# Tuning a minibinder against ribosomal RNA small subunit methyltransferase J

Target sequence: MPTFLSHRPLPVPGASRPGAPTLAVSATGDGSEKADAEELARGLALPVMTTETDFDLLLVVTPERLELRDNRDPRLGPVWVDFSHFDLRPYSAHLSRRQPLARALGKKAQAVVDATAGYCQDALLFALMGYHTTAIERSPVVMALARDGLQRLAARAGIALEKHLHLVEGDARLLLTSLKPPPEVIYLDPMFPPKRKKSAAVKKEMRLLRELVGDDPDARELLEISRRVALDRVVVKRPDDAVPLAPDPSMSIAGKLVRYDVYLTRR

Starting binder, 78 residues: MSERSLDEAAEELFEDYLDYLDDPDPKLARLAFMLDLMKLWTEEEQDEFFKADDFTEREQALFRTVVRRIAERHRRQQ

This is the structural model for those sequences.
Amino acid sequence: MPTFLSHRPLPVPGASRPGAPTLAVSATGDGSEKADAEELARGLALPVMTTETDFDLLLVVTPERLELRDNRDPRLGPVWVDFSHFDLRPYSAHLSRRQPLARALGKKAQAVVDATAGYCQDALLFALMGYHTTAIERSPVVMALARDGLQRLAARAGIALEKHLHLVEGDARLLLTSLKPPPEVIYLDPMFPPKRKKSAAVKKEMRLLRELVGDDPDARELLEISRRVALDRVVVKRPDDAVPLAPDPSMSIAGKLVRYDVYLTRR
Amino acid sequence: MSERSLDEAAEELFEDYLDYLDDPDPKLARLAFMLDLMKLWTEEEQDEFFKADDFTEREQALFRTVVRRIAERHRRQQ
Repeated sequence: MPTFLSHRPLPVPGASRPGAPTLAVSATGDGSEKADAEELARGLALPVMTTETDFDLLLVVTPERLELRDNRDPRLGPVWVDFSHFDLRPYSAHLSRRQPLARALGKKAQAVVDATAGYCQDALLFALMGYHTTAIERSPVVMALARDGLQRLAARAGIALEKHLHLVEGDARLLLTSLKPPPEVIYLDPMFPPKRKKSAAVKKEMRLLRELVGDDPDARELLEISRRVALDRVVVKRPDDAVPLAPDPSMSIAGKLVRYDVYLTRR
Repeated sequence: MSERSLDEAAEELFEDYLDYLDDPDPKLARLAFMLDLMKLWTEEEQDEFFKADDFTEREQALFRTVVRRIAERHRRQQ
């Protein structure tokens, strides 16, 4: 199978837009972390930090996890993807298809493409509910953080999670039209700033995500491409009080503080 | 006749599981993931799962048999 790796070069520090942060890879610890950081840096086309000078952000391999650190303001702690709160016991709500997220996908859904996966929070839920899940994320740094968190969960649980959740790096606008077979269900969670205030920790995570990704793709454009591609539906996650991304969703499913707008695409 | 014996049904399901690992078919995704999760669970946890989803006693026996074969295969591969 040809890979669905990025159609575009990986972002470089300072590339693509004015004011983009510089980024390097580093390591802590006495084990394999330095070698792992060198391999990661090579895969991301990023420098390895040999001194602490001149990089805004650091992607740090530690004995416990992969962390993103903001060298410009070290008072706020590192950011990492943490799935330790997921419960794999049989009565867990995380495994249940009764949650609103699963209801939005439809009773017959067997597979989901998460076209804006980000840190893969929702993509992981789809996999835990037993959907064959493909998670698309264009930022190679965000993907690295997500992969580290997923690998740590898989190791703790003793399961081959990668058989159920497939990570694909690239621009979903390009990738969705080339997927074989065409997706039945496409899921979108576009990253728009909420109007409500957030804690300082949440604001930092959102800011760093935006800096790593750069300008957001036009979410409206991605929805229109998704509607042309999906064989059954496109599901769009929204804040519960937000205007729908496109007019006249076929239905909406209420969740806690969120809403899932469903655009049916099958005839 | 034993054409639909528990052992024969378990072999078919185990082969479906192995096929999924090699070439994932979305139709088998839920089944394959359930089998992967069940090998993590105690017998009591498996019982609670079966009760919540109304599995028949034959289905329960089938799934437990396949999970044992999966676990045995993993031991041989280590």

The target is bacterial ribosomal RNA small subunit methyltransferase J. The site combines helical residues, including L128, A157, K163 and H164, with loops carrying L88 to Y91, R97, Q110, G130 and G158 to A160. All structures and binding outcomes here come from computation rather than experiment.

Each variant is compared with the parent sequence, the best design so far. Changes are always in the binder.

## 1. What happens with P to I at position 26 and R to H at position 30?

The variant ranks far lower, with no reliable bound pose. In the parent's second helix, P26 rests against target Q110, A111 and H132, while R30 touches target R97 and shares a backbone hydrogen bond with target G130. Either change could disturb this fit.

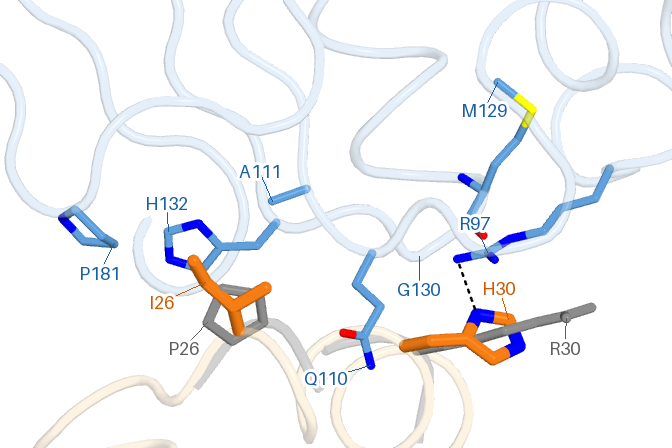
P to I at position 26 and R to H at position 30 near target R97, Q110, G130 and H132, with old side chains gray, new ones orange and target residues blue. Each close-up shows one of several predicted models, with close polar atoms joined by dashes; the text follows the consensus of the predictions, so the two can differ.

## 2. What about A to S at position 32 and L to D at position 40?

The pair is predicted to be strongly deleterious, leaving the binder's placement uncertain. In helix 2, A32 only grazes target H164, while L40 lies against target A157. Putting a charge at that nonpolar contact is a plausible cause, though not an isolated one.

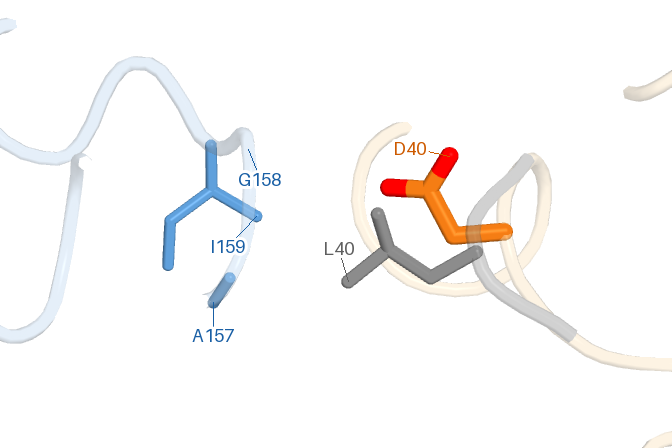
L to D at position 40 beside target A157, G158 and I159.

## 3. How does L to D at position 40 fare with E to K at position 45?

It ranks far lower, and no convincing complex emerges. Besides replacing the leucine, this variant reverses the charge of E45, which meets target P90 from helix 3. Suspicion grows around D40, but K45 may contribute.

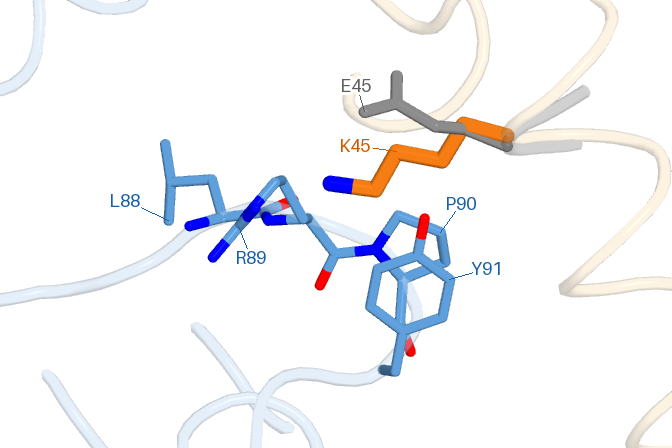
E to K at position 45, laid onto the parent's pose near target R89, P90 and Y91.

## 4. What does Y to E at position 20 do?

This single change is predicted to be strongly deleterious. Y20, in helix 1, leans on target H164 and hydrogen-bonds to the backbone of target K163. With glutamate there is no dependable pose, suggesting that a carboxylate cannot replace the ring's broad surface.

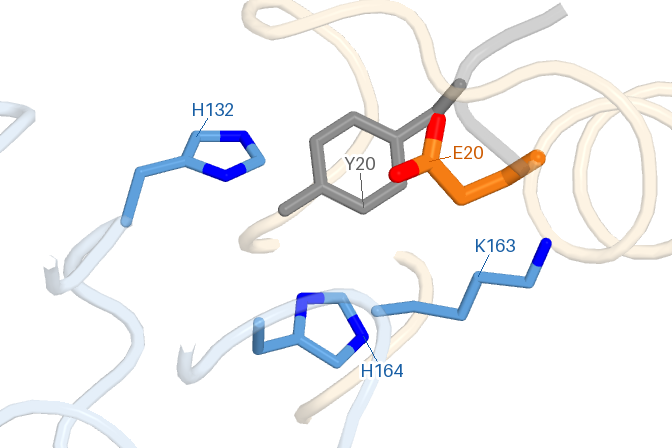
Y to E at position 20 beside target H132, K163 and H164.

## 5. What follows from D to E at position 36?

The variant ranks higher and becomes the parent sequence. D36, in helix 2, hydrogen-bonds to target H164, whereas E36 lies against target I159 and bonds to the backbone of target A160. The extra methylene probably supplies useful reach while preserving the charge. Binder P24 also gains contact with target K163.

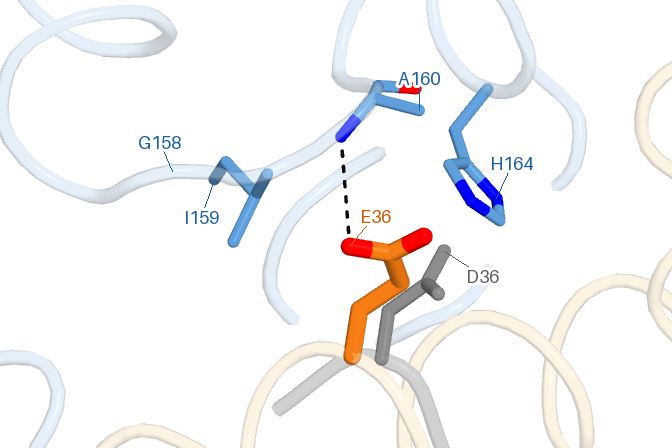
D to E at position 36 among target I159, A160 and H164.

## 6. How does F to E at position 33 compare?

It ranks far lower and cannot be placed reliably. From helix 2, F33 nestles against target A127, L128, I159 and H164. Burying a charge in this largely hydrophobic patch is likely to be costly.

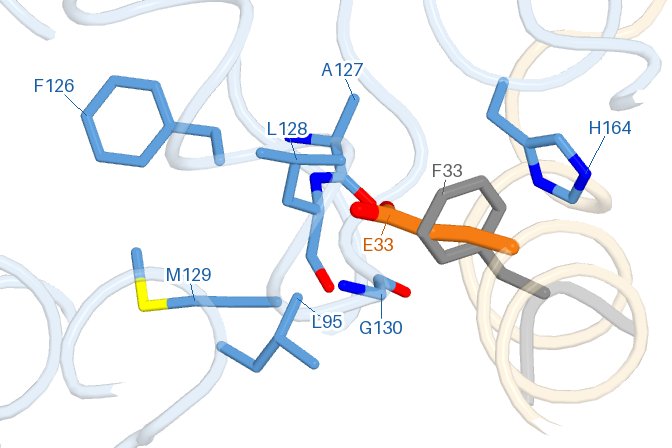
F to E at position 33, laid onto the parent's pose near target A127, L128 and H164.

## 7. What about K to S at position 27 and A to E at position 52?

Together they are predicted to be deleterious. Position 27, in helix 2, only brushes target Q110 with either residue. In helix 3, E52 reaches target Y91 where alanine has no steady contact, and binder E48 and F49 gain backbone hydrogen bonds to that tyrosine. These added contacts do not explain the decline.

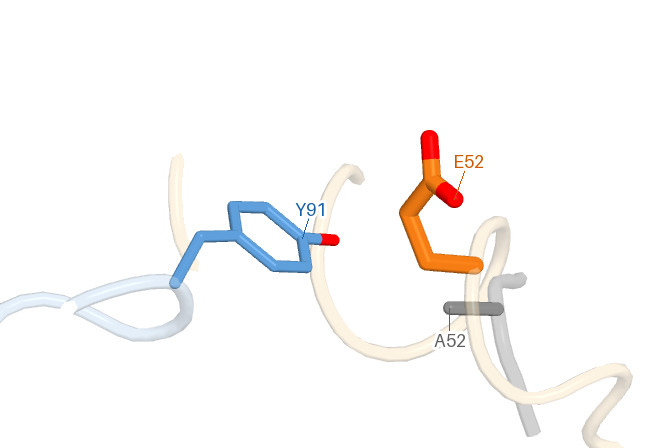
A to E at position 52 beside target Y91.

## 8. What comes of E to R at position 45 and E to K at position 48?

The variant ranks far lower, without a trustworthy pose. In the parent, E45 touches target P90, while E48 rests on target Y91 and hydrogen-bonds to it. Reversing both charges may unsettle helix 3 against this loop.

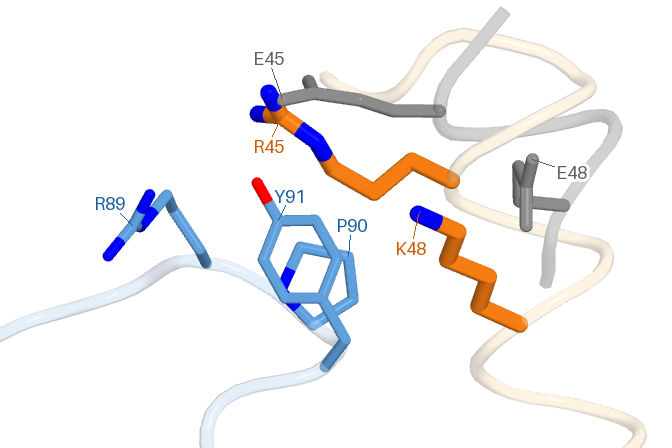
E to R at position 45 and E to K at position 48 near target R89, P90 and Y91.

## 9. What does L to K at position 40 do?

It is predicted to be deleterious. L40 contacts target L88 and A157, while lysine meets target G158 instead. Binder P24 and E36 lose their contacts with target K163 and I159, respectively, and binder K39 loses its hydrogen bond to the target G158 backbone. Leucine's nonpolar branch seems to help seat the helix.

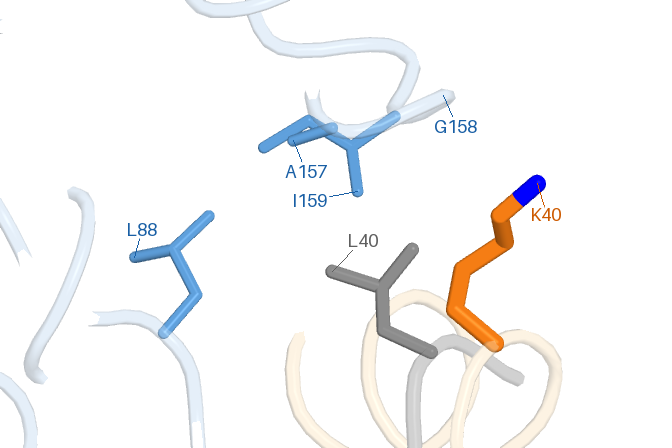
L to K at position 40 among target L88, A157 and G158.

## 10. How do K to L at position 27 and R to M at position 30 fare?

They rank far lower, and the binding arrangement is unresolved. K27 hardly reaches target Q110, but R30 lies against target R97 and G130. Methionine would remove the repulsion between the arginines, yet any such relief appears outweighed by other effects of the pair.

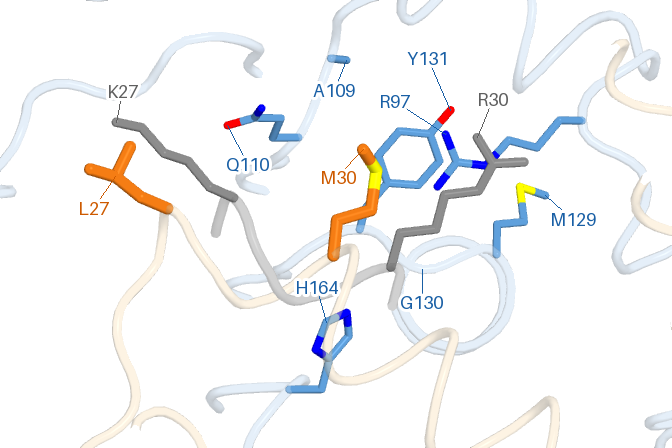
K to L at position 27 and R to M at position 30 near target R97, Q110 and G130.

## 11. What happens with E to L at position 36 and F to L at position 49?

The combination is predicted to be strongly deleterious, yielding no credible pose. A leucine side chain cannot reproduce E36's hydrogen bond to the target A160 backbone, and F49 gives up the ring that helix 3 sets against target P90. Either loss could matter.

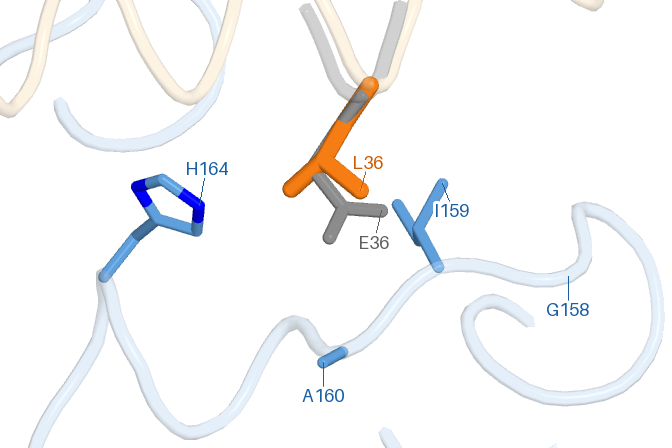
E to L at position 36 near target I159, A160 and H164.

## 12. What about F to L at position 33 and M to R at position 34?

This pair is predicted to be beneficial, and both changes carry forward. L33 keeps the contacts with target L128 and H164 but drops A127 and I159. Neither residue at neighboring position 34 steadily touches the target.

Binder E36 gains contact with target A160 and a hydrogen bond to target H164, while binder E48 gains a backbone hydrogen bond to target Y91. A smaller residue at 33 may let the binder settle differently, though R34 could contribute indirectly.

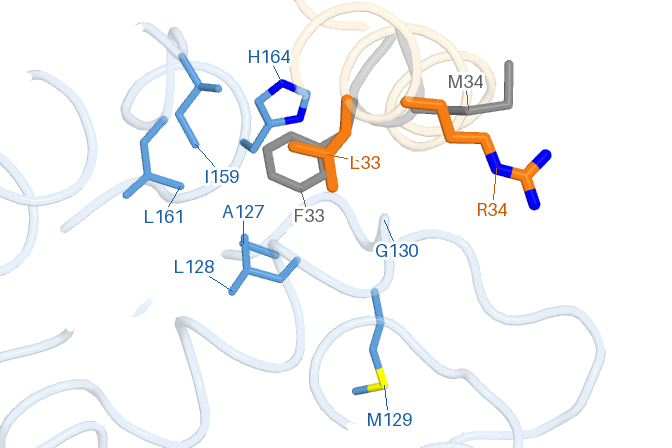
F to L at position 33 and M to R at position 34, with target A127, L128, I159 and H164.

## 13. What follows from K to N at position 27?

The variant ranks lower. Asparagine replaces lysine's packing against target Q110 with a hydrogen bond. Meanwhile, binder E48 loses its packing and backbone bond with target Y91, which binder F49 now touches. The new contacts may not repay those losses.

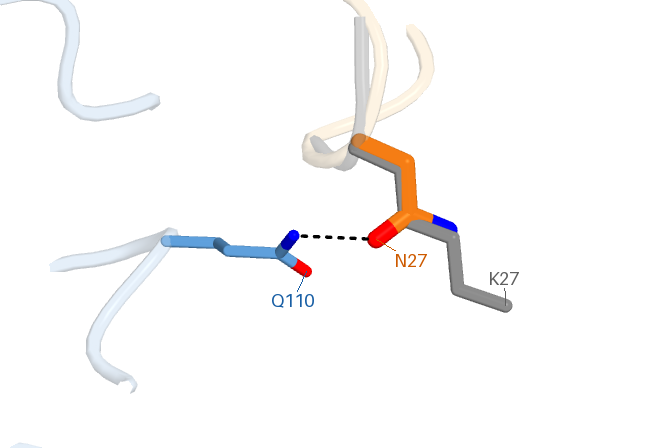
K to N at position 27 beside target Q110.

## 14. How do Y to F at position 20 and L to I at position 33 compare?

They rank higher, and both enter the parent sequence. F20 gives up tyrosine's hydrogen bonds to target K163 and H164 but rests against both residues. I33 touches target L128 and H164 just as leucine does, and binder K27 eases away from target Q110. Better nonpolar fit is a possible reason, though neither change can be credited alone.

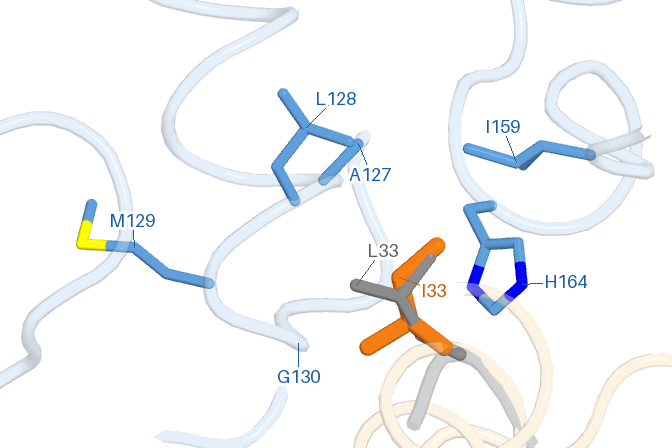
L to I at position 33 near target L128, I159 and H164.

## 15. What comes of F to Y at position 20 and K to S at position 27?

The pair is predicted to be deleterious. Y20 regains hydrogen bonds to target H164 and the K163 backbone, while S27, like lysine, only skims target Q110. Binder L21 adds contact with target K163, and binder K39 with target A157 and G158. The contacts leave the drop unexplained, although S27 is shared with variant 7.

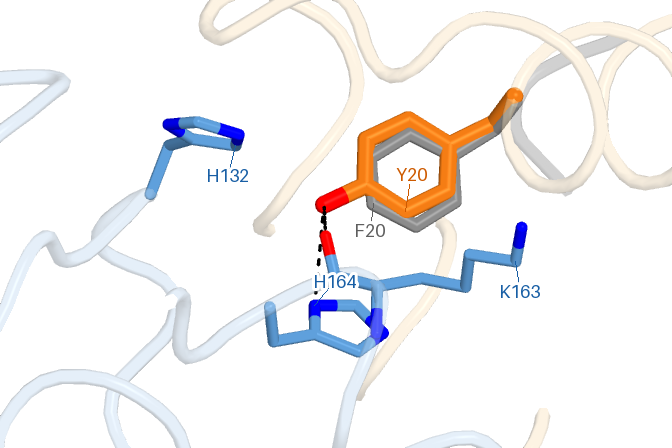
F to Y at position 20 beside target H132, K163 and H164.

## 16. What does E to F at position 48 do?

It is predicted to be neutral, so the parent keeps glutamate. E48 touches target Y91 and makes a backbone hydrogen bond to it, whereas phenylalanine lies against both target P90 and Y91. Broader packing may offset the lost bond.

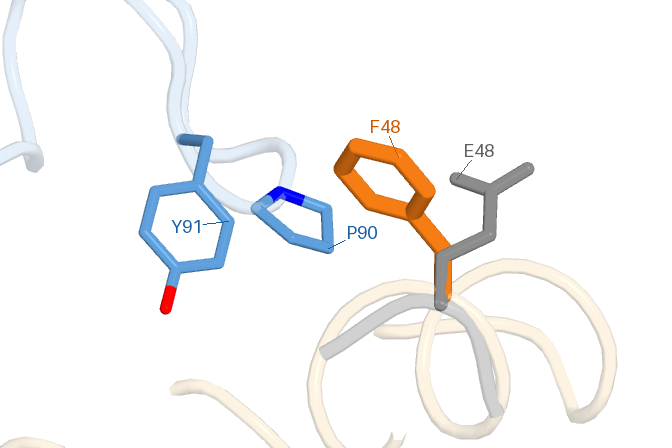
E to F at position 48 beside target P90 and Y91.

## 17. What happens with K to S at position 27 and L to K at position 40?

The variant ranks far lower and has no reliable placement. In the parent, K27 just grazes target Q110, while L40 sits against target L88 and A157. The fall exceeds that for K40 alone, so S27 may add a penalty, although the parent also differs.

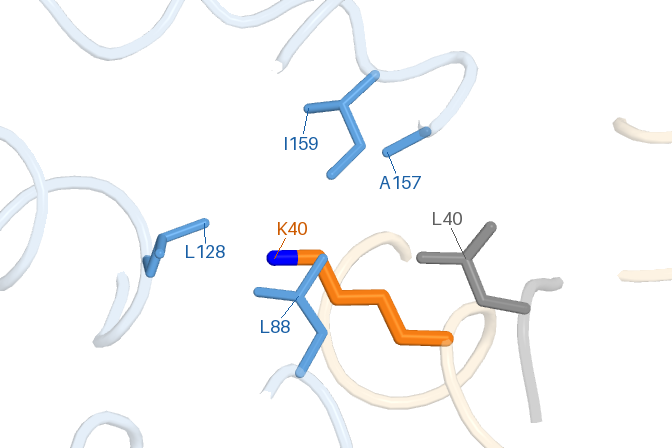
L to K at position 40, laid onto the parent's pose near target L88, A157 and I159.

## What does this target want from a binder?

The best design overall is variant 14: MSERSLDEAAEELFEDYLDFLDDPDPKLARLAIRLELMKLWTEEEQDEFFKADDFTEREQALFRTVVRRIAERHRRQQ

It ranks far higher than the start and has a confidently predicted interface. It carries Y to F at position 20, F to I at position 33, M to R at position 34 and D to E at position 36.

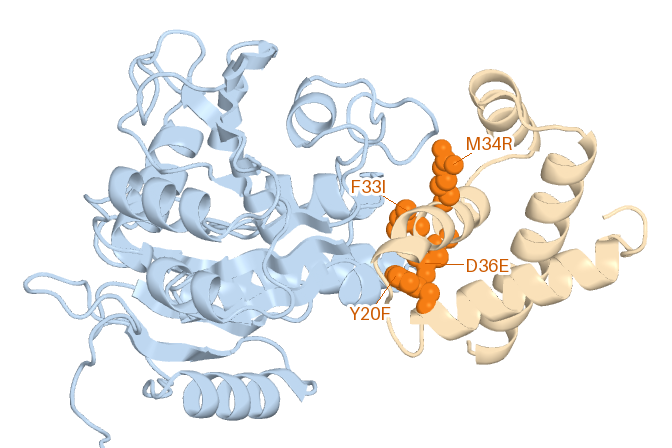
The whole final complex, with the target pale blue, the binder pale orange and side chains that differ from the start as orange spheres.

The predictions favor nonpolar side chains at the heart of the interface: an aromatic ring at binder position 20 against target K163 and H164, a branched residue at 33 against target L128 and H164, and leucine at 40 against target L88 and A157. At 36 they prefer glutamate to aspartate, with the longer chain reaching target I159 while still hydrogen-bonding nearby.

Around these, the best design retains P26 against target Q110, A111 and H132, and R30 against target R97 and G130. Binder W41, E45, E48 and F49 line the target loop from L88 to Y91, where position 48 also tolerates phenylalanine.

The predictions disfavor glutamate at 20 or 33 and charge at 40. Paired changes also argue, less specifically, against replacing R30 or making both 45 and 48 positive. Every variant that replaces K27 ranks lower despite that residue's modest contact, and added hydrogen bonds alone are a poor guide to predicted binding.